Q: The target is a bacterial DUF3783 domain-containing protein.

Target sequence: MPSVGVLICGYHQEDARTIKAFLDKTLDTYVMMVSASRKSDMKIIDILKKGPEECFEDEKIKILMFLGFSEVQTHMVLEGFPESGGLKRPIFCALTDQNQRWPLRGLIEHLVEEHRQWTGKGA

Starting minibinder sequence: SAFRDAVDAALEYASRSVLRILIRFARRLYRAVRGRDAAFAREVERGLRELEEYYEENRRAGPRWQ

A: Every structure and effect on binding described here is computed by a predictive model, not measured.

Q: What does the binder mutation Trp65Arg do in round 1?

A: Its predicted effect is neutral, so the starting design remains the reference. The loop tryptophan rests against target Trp102 and Gly106, whereas arginine finds no lasting partner. Binder Glu12 also loses its backbone hydrogen bond to target His115, so these contacts seem dispensable here.

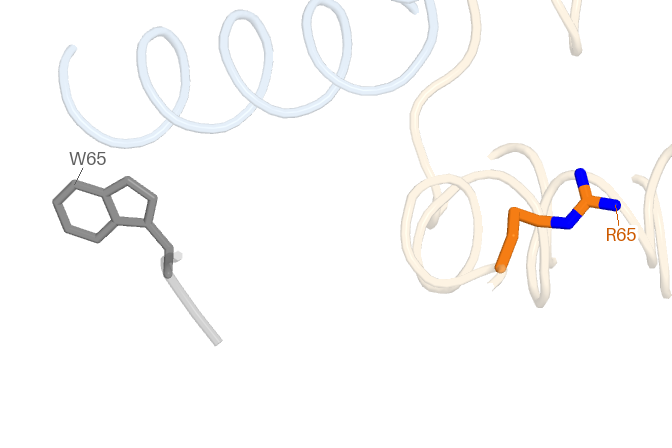
Trp65Arg, with the old binder overlaid on the new pose, the old side chain gray, the new one orange and no target residue (blue in other close-ups) near enough to draw. These views use one predicted model apiece and draw its polar contacts as dashes; a bond that most other predictions lack is treated as absent in the text.

Q: Round 2 tries Tyr54Lys in helix 3. What happens?

A: The predicted effect is strongly positive, and this becomes the reference. Both side chains lie against target Trp118, but binder Asn58 now reaches target Glu114, and binder Ala61 meets target Gln117. Flexible lysine may let the helix settle more favorably.

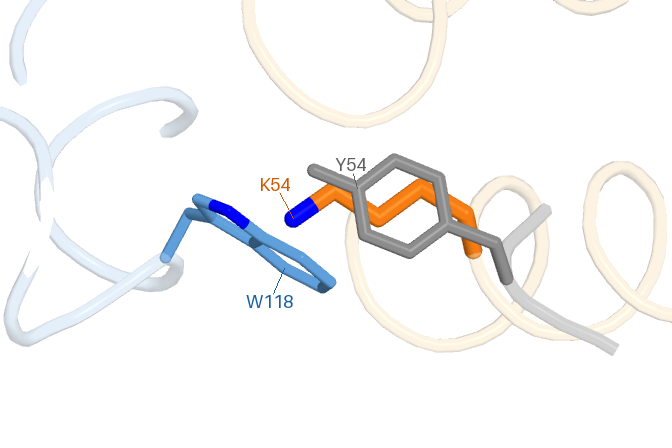
Tyr54Lys beside target Trp118.

Q: And Val18Tyr, in helix 2?

A: It has a large negative predicted effect. Valine nestles against target Phe66, Phe92 and Cys93; with tyrosine, the binder cannot be placed reliably. This hydrophobic patch probably lacks room for the ring.

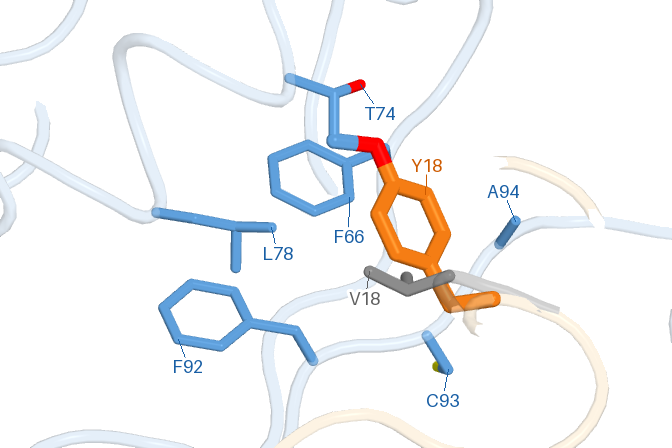
Val18Tyr among target Phe66, Leu78, Phe92 and Cys93.

Q: How does Ala6Ile/Ala10Phe/Glu12Gln fare in helix 1?

A: The predicted effect is strongly negative, leaving no dependable binding arrangement. In the reference, Ala6 touches target His75 and Glu79, Ala10 grazes target Leu78, and the Glu12 backbone bonds to target His115. Enlarging the alanines may crowd the interface, but no mutation is isolated.

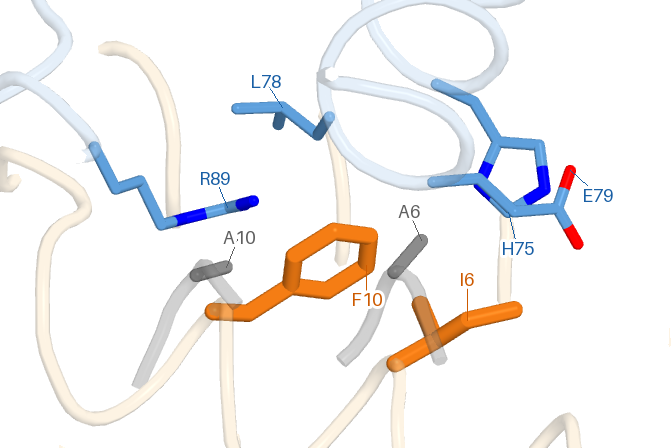
Ala6Ile and Ala10Phe near target His75, Leu78, Glu79 and Arg89.

Q: What about Lys54Leu in round 5?

A: The predicted effect is sharply negative. Leucine still meets target Trp118, but the contacts gained with target Glu114 and Gln117 in round 2 disappear. Since lysine outperforms both leucine and tyrosine, covering the tryptophan with hydrophobic surface is apparently not enough.

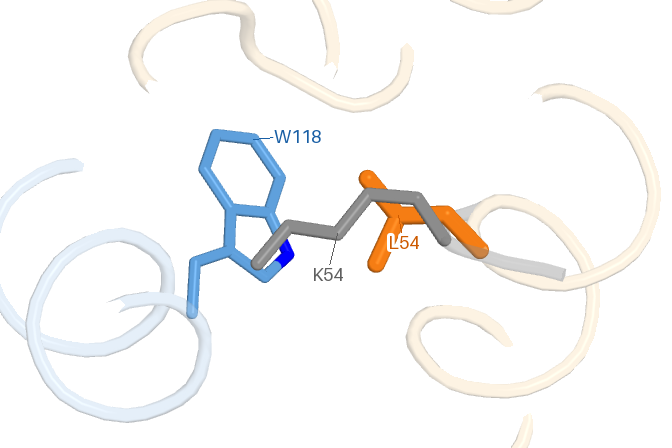
Lys54Leu beside target Trp118.

Q: What follows from Phe25Arg in helix 2?

A: A large negative effect is predicted. Arginine touches target Glu71, Val72 and His75, as phenylalanine does, while binder Arg16 stops packing against target Glu114. Despite the nearby acid, this surface seems to prefer an aromatic ring to a flexible, charged chain.

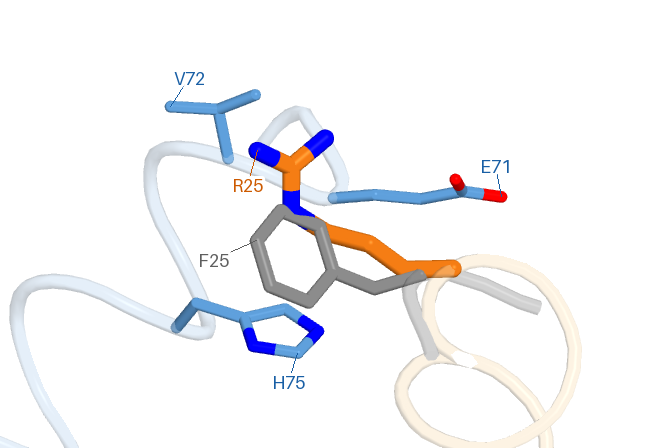
Phe25Arg against target Glu71, Val72 and His75.

Q: Round 7 combines Tyr13Trp/Ile21Met/Phe25Asn. What is the result?

A: Together, their predicted effect is strongly negative. Trp13 keeps tyrosine's contacts with target Arg89 and Phe92 and adds His115, while Met21 still meets target Glu71 and Thr74. Asn25 only skims the patch that phenylalanine covers, and binder Ala61 leaves target Gln117. Losing that ring is a plausible but unproven cause.

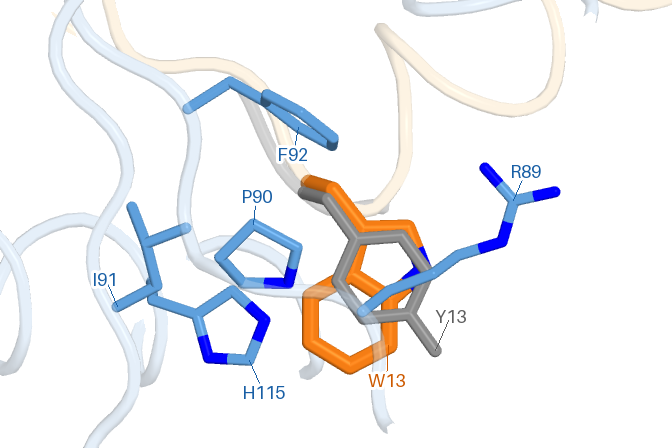
Tyr13Trp with target Arg89, Phe92 and His115.

Q: What does Leu11Gln do in helix 1?

A: Its predicted effect is negative. Either residue merely brushes target Trp118, though binder Ala61 loses contact with target Gln117. Leucine may help hold the binder's helices in position.

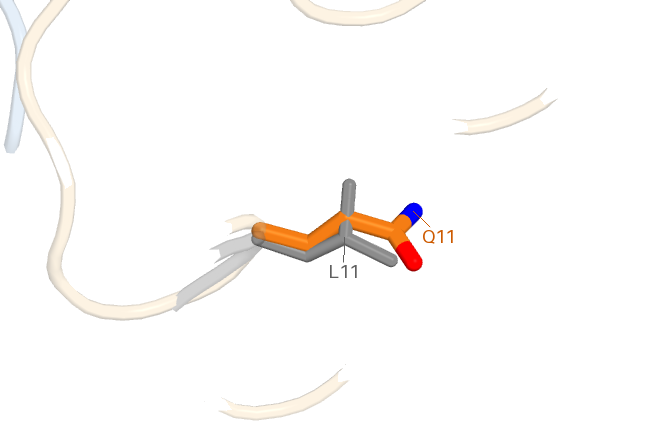
Leu11Gln, with no target residue near enough to draw.

Q: And Phe25Tyr in round 9?

A: The prediction is essentially unchanged, and the reference keeps phenylalanine. Tyrosine covers the same target residues, Glu71, Val72 and His75, supporting the idea that the ring is what matters.

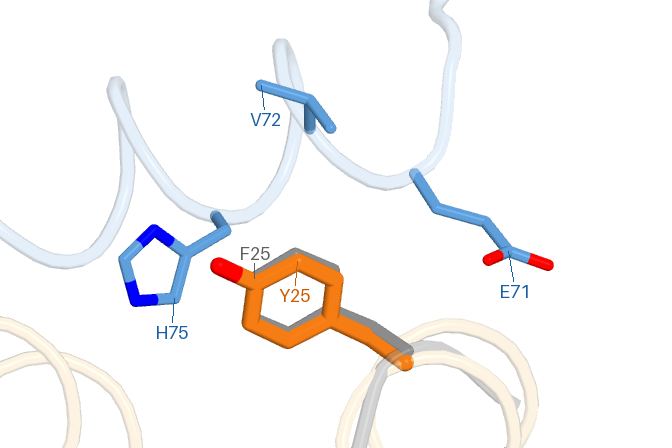
Phe25Tyr against target Glu71, Val72 and His75.

Q: How does Phe3Ile turn out, early in helix 1?

A: The predicted effect is negative. Both residues make only glancing contact with target His75, so the interface does not explain the difference.

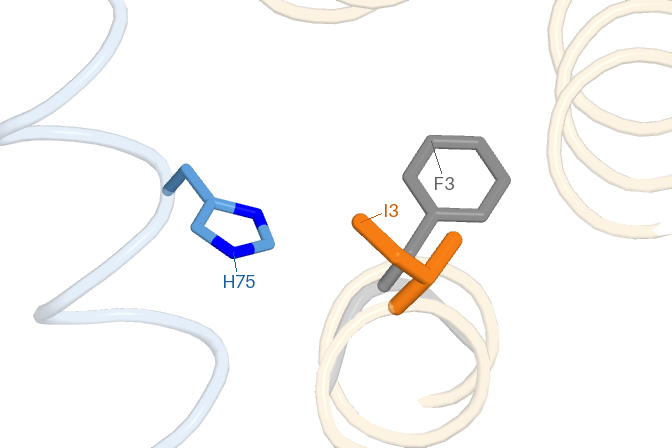
Phe3Ile near target His75.

Q: Round 11 brings Asn58Tyr in helix 3. What changes?

A: A negative effect is predicted. Tyrosine keeps the contact with target Glu114, and binder Ala6 gains target Leu78. However, the binder loses Arg16's backbone hydrogen bond to target Glu114, Ser17's packing against target Ala94 and Ala61's against target Gln117. The bulky ring may displace its neighbors.

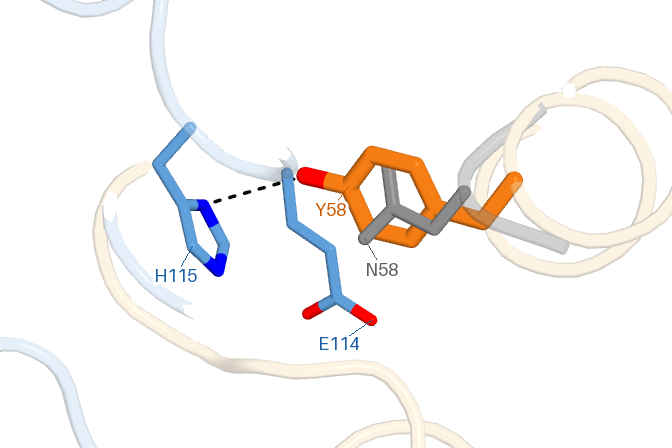
Asn58Tyr beside target Glu114 and His115.

Q: What about Ala6Arg/Phe25Tyr/Asn58Gln?

A: The predicted effect is strongly negative. The binder's placement becomes uncertain, including these positions' former contacts around target His75 and Glu114. Because Phe25Tyr alone is neutral, suspicion falls on the other mutations or on the combination.

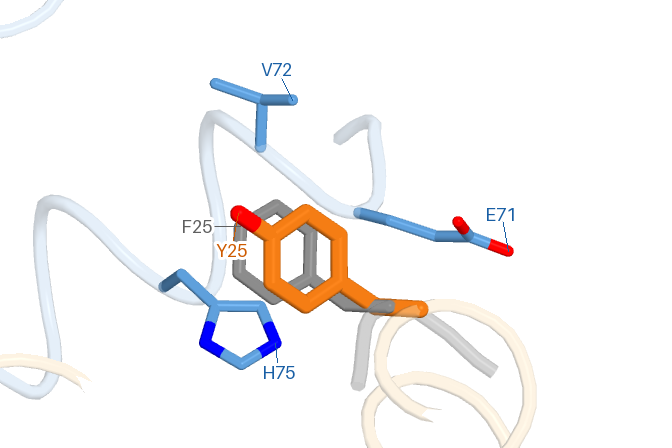
Phe25Tyr from the combined variant, with target Glu71, Val72 and His75.

Q: And Gln66Arg, at the binder's tail?

A: This is neutral in the prediction and is not kept. Glutamine only grazes target Trp102 and arginine has no stable contact, so little seems to be at stake.

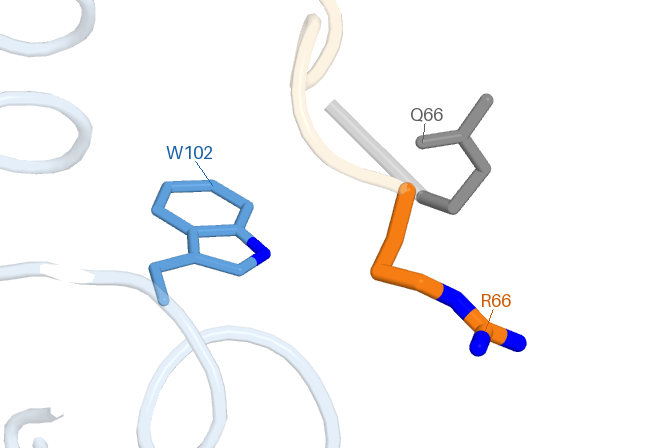
Gln66Arg near target Trp102.

Q: What does Ala10Leu do in round 14?

A: Its predicted effect is strongly negative. Alanine lies just within reach of target Leu78, and leucine leaves no trustworthy model of the complex. Phenylalanine here accompanies the same result in round 4, suggesting that this position needs to stay small.

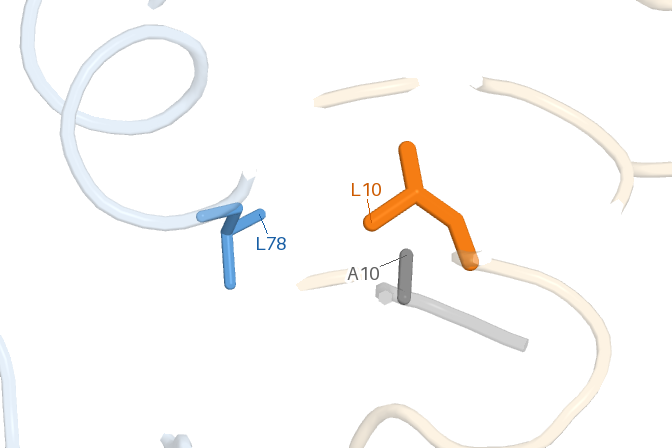
Ala10Leu beside target Leu78.

Q: How does Glu12Tyr/Phe25Gln/Trp65Ser compare with the reference?

A: The predicted effect is large and negative, with no reliable placement. The original residues contact target His115, the Glu71/Val72/His75 patch, and Trp102 with Gly106, respectively. Removing the ring at binder position 25 may contribute, though its share cannot be separated.

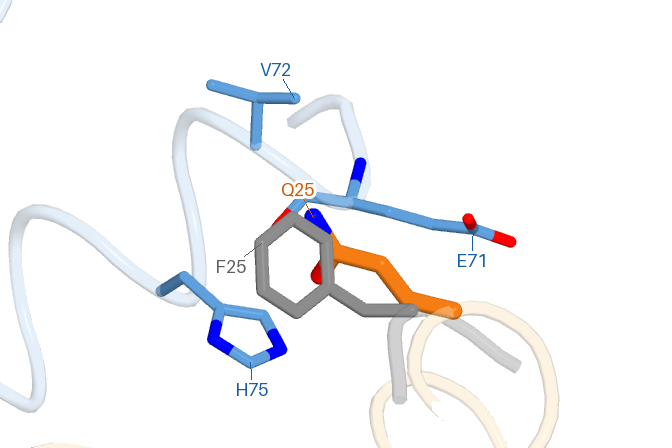
Phe25Gln with target Glu71, Val72 and His75.

Q: Round 16 combines Asp5Arg/Asn58Leu/Ala61Asn. What happens?

A: The predicted effect is positive, and all three enter the reference. In helix 1, Arg5 replaces an acid beside target Glu79 and forms a salt bridge with it. Leu58 touches target His115 as well as Glu114, while Asn61 gives up target Gln117. Elsewhere, binder Ala6 and Pro63 gain target Leu78 and Glu114, respectively, and binder Ser17 stops packing against target Ala94. Charge pairing and leucine's packing could both help, but neither is tested alone.

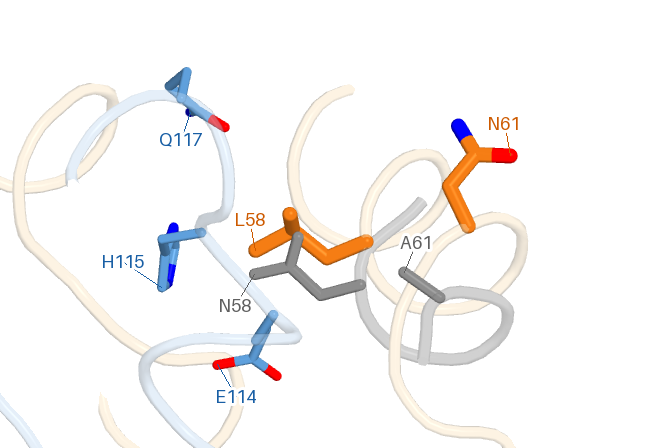
Asn58Leu and Ala61Asn near target Glu114, His115 and Gln117.

Q: What about Tyr13Asn, at the end of helix 1?

A: The predicted effect is neutral, so tyrosine stays. Asparagine trades packing against target Arg89 and Trp118 for hydrogen bonds to target Arg89 and the Pro90 backbone. Both residues touch target Phe92 and pair with its backbone, which may matter more than the ring.

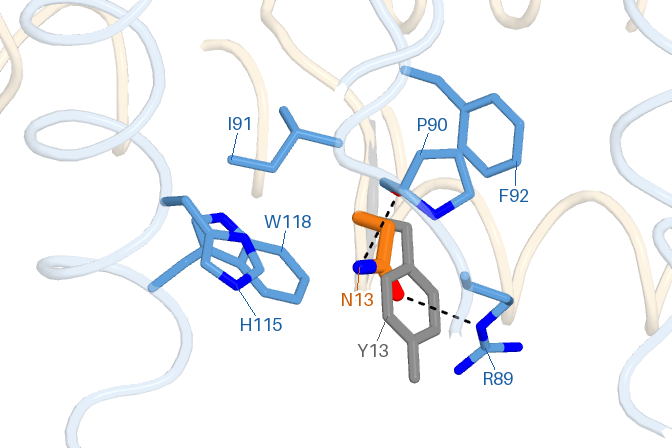
Tyr13Asn with target Arg89, Pro90, Phe92 and Trp118.

Q: And Ala2Glu/Ala14Val/Pro63Arg?

A: A strongly negative effect is predicted. Glu2 puts a like charge beside target Glu79. In the loops, Val14 exchanges a backbone hydrogen bond to target His115 for packing against target Phe92 and Trp118, and Arg63 loosens proline's contacts around target His110 and Glu113. New backbone bonds reach target Arg89 and Trp118, but binder Tyr13 loses its hold on target Phe92, and binder Glu12 approaches target Glu83. Repulsion and disrupted backbone pairing may both contribute.

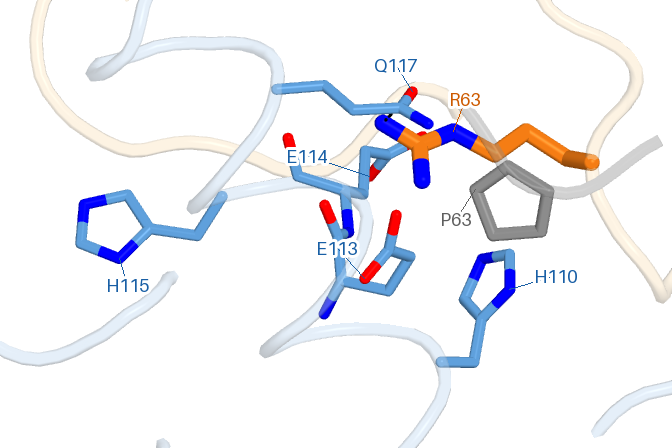
Pro63Arg near target His110, Glu113, Glu114 and Gln117.

Q: What does Glu57Trp do in helix 3?

A: Its predicted effect is positive, making this the reference. Glutamate has no steady partner, whereas tryptophan lies against target Gln117, Trp118 and Lys121, probably covering unused surface with its broad ring. The backbones of binder Leu11 and Glu12 gain hydrogen bonds to target Trp118 and His115, and binder Ser17 again packs against target Ala94.

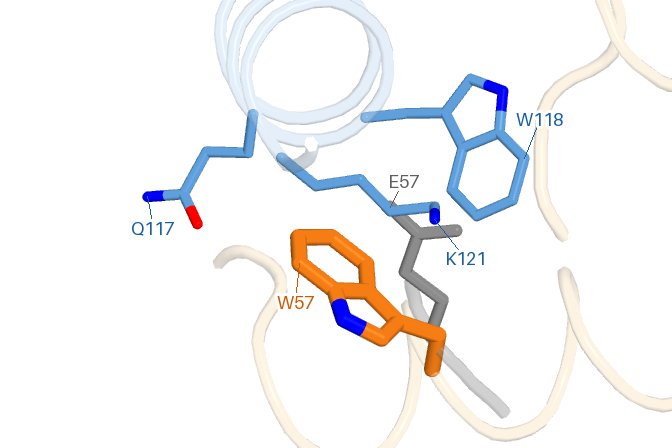
Glu57Trp with target Gln117, Trp118 and Lys121.

Q: Which design is best overall?

A: The one carrying Asp5Arg/Tyr54Lys/Glu57Trp/Asn58Leu/Ala61Asn. Relative to the start, the predicted effect is strongly positive, and the interface is modelled with confidence.

Its sequence: SAFRRAVDAALEYASRSVLRILIRFARRLYRAVRGRDAAFAREVERGLRELEEKYEWLRRNGPRWQ

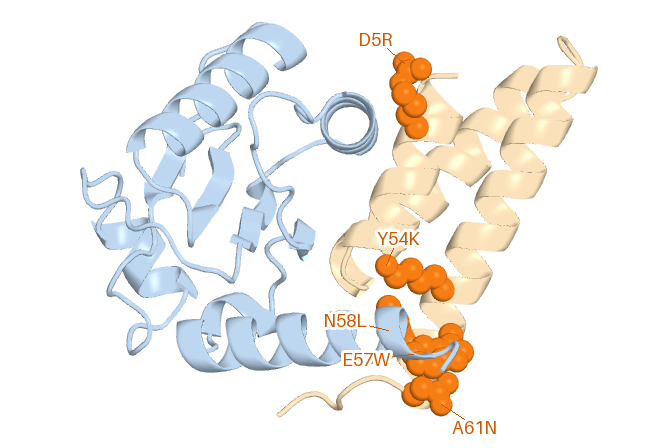
The final complex, with the target pale blue, the binder pale orange and side chains that differ from the start as orange spheres.

Q: What does this target want from a binder?

A: The predictions favor backbone pairing from binder positions 13 and 15 to target Phe92, with a compact hydrophobic residue, Val18, against target Phe66, Phe92 and Cys93. Binder position 25 suits phenylalanine or tyrosine over target Glu71, Val72 and His75. Around these, binder arginines meet target acids: Arg5 with Glu79, Arg16 with Glu114, and Arg24 and Arg28 with Glu71. Near target Trp118, the favored binder residues are Lys54 and Trp57, with Leu58 supported only in combination. The binder's tail and the side chain at 13 appear more forgiving.

In the binder, the predictions argue against bulk at 10 or 18, leucine or tyrosine at 54, tyrosine at 58 and losing the ring at 25. Added acids beside the target's glutamates look risky, and Phe3 and Leu11 seem worth keeping even though their side chains hardly reach the target.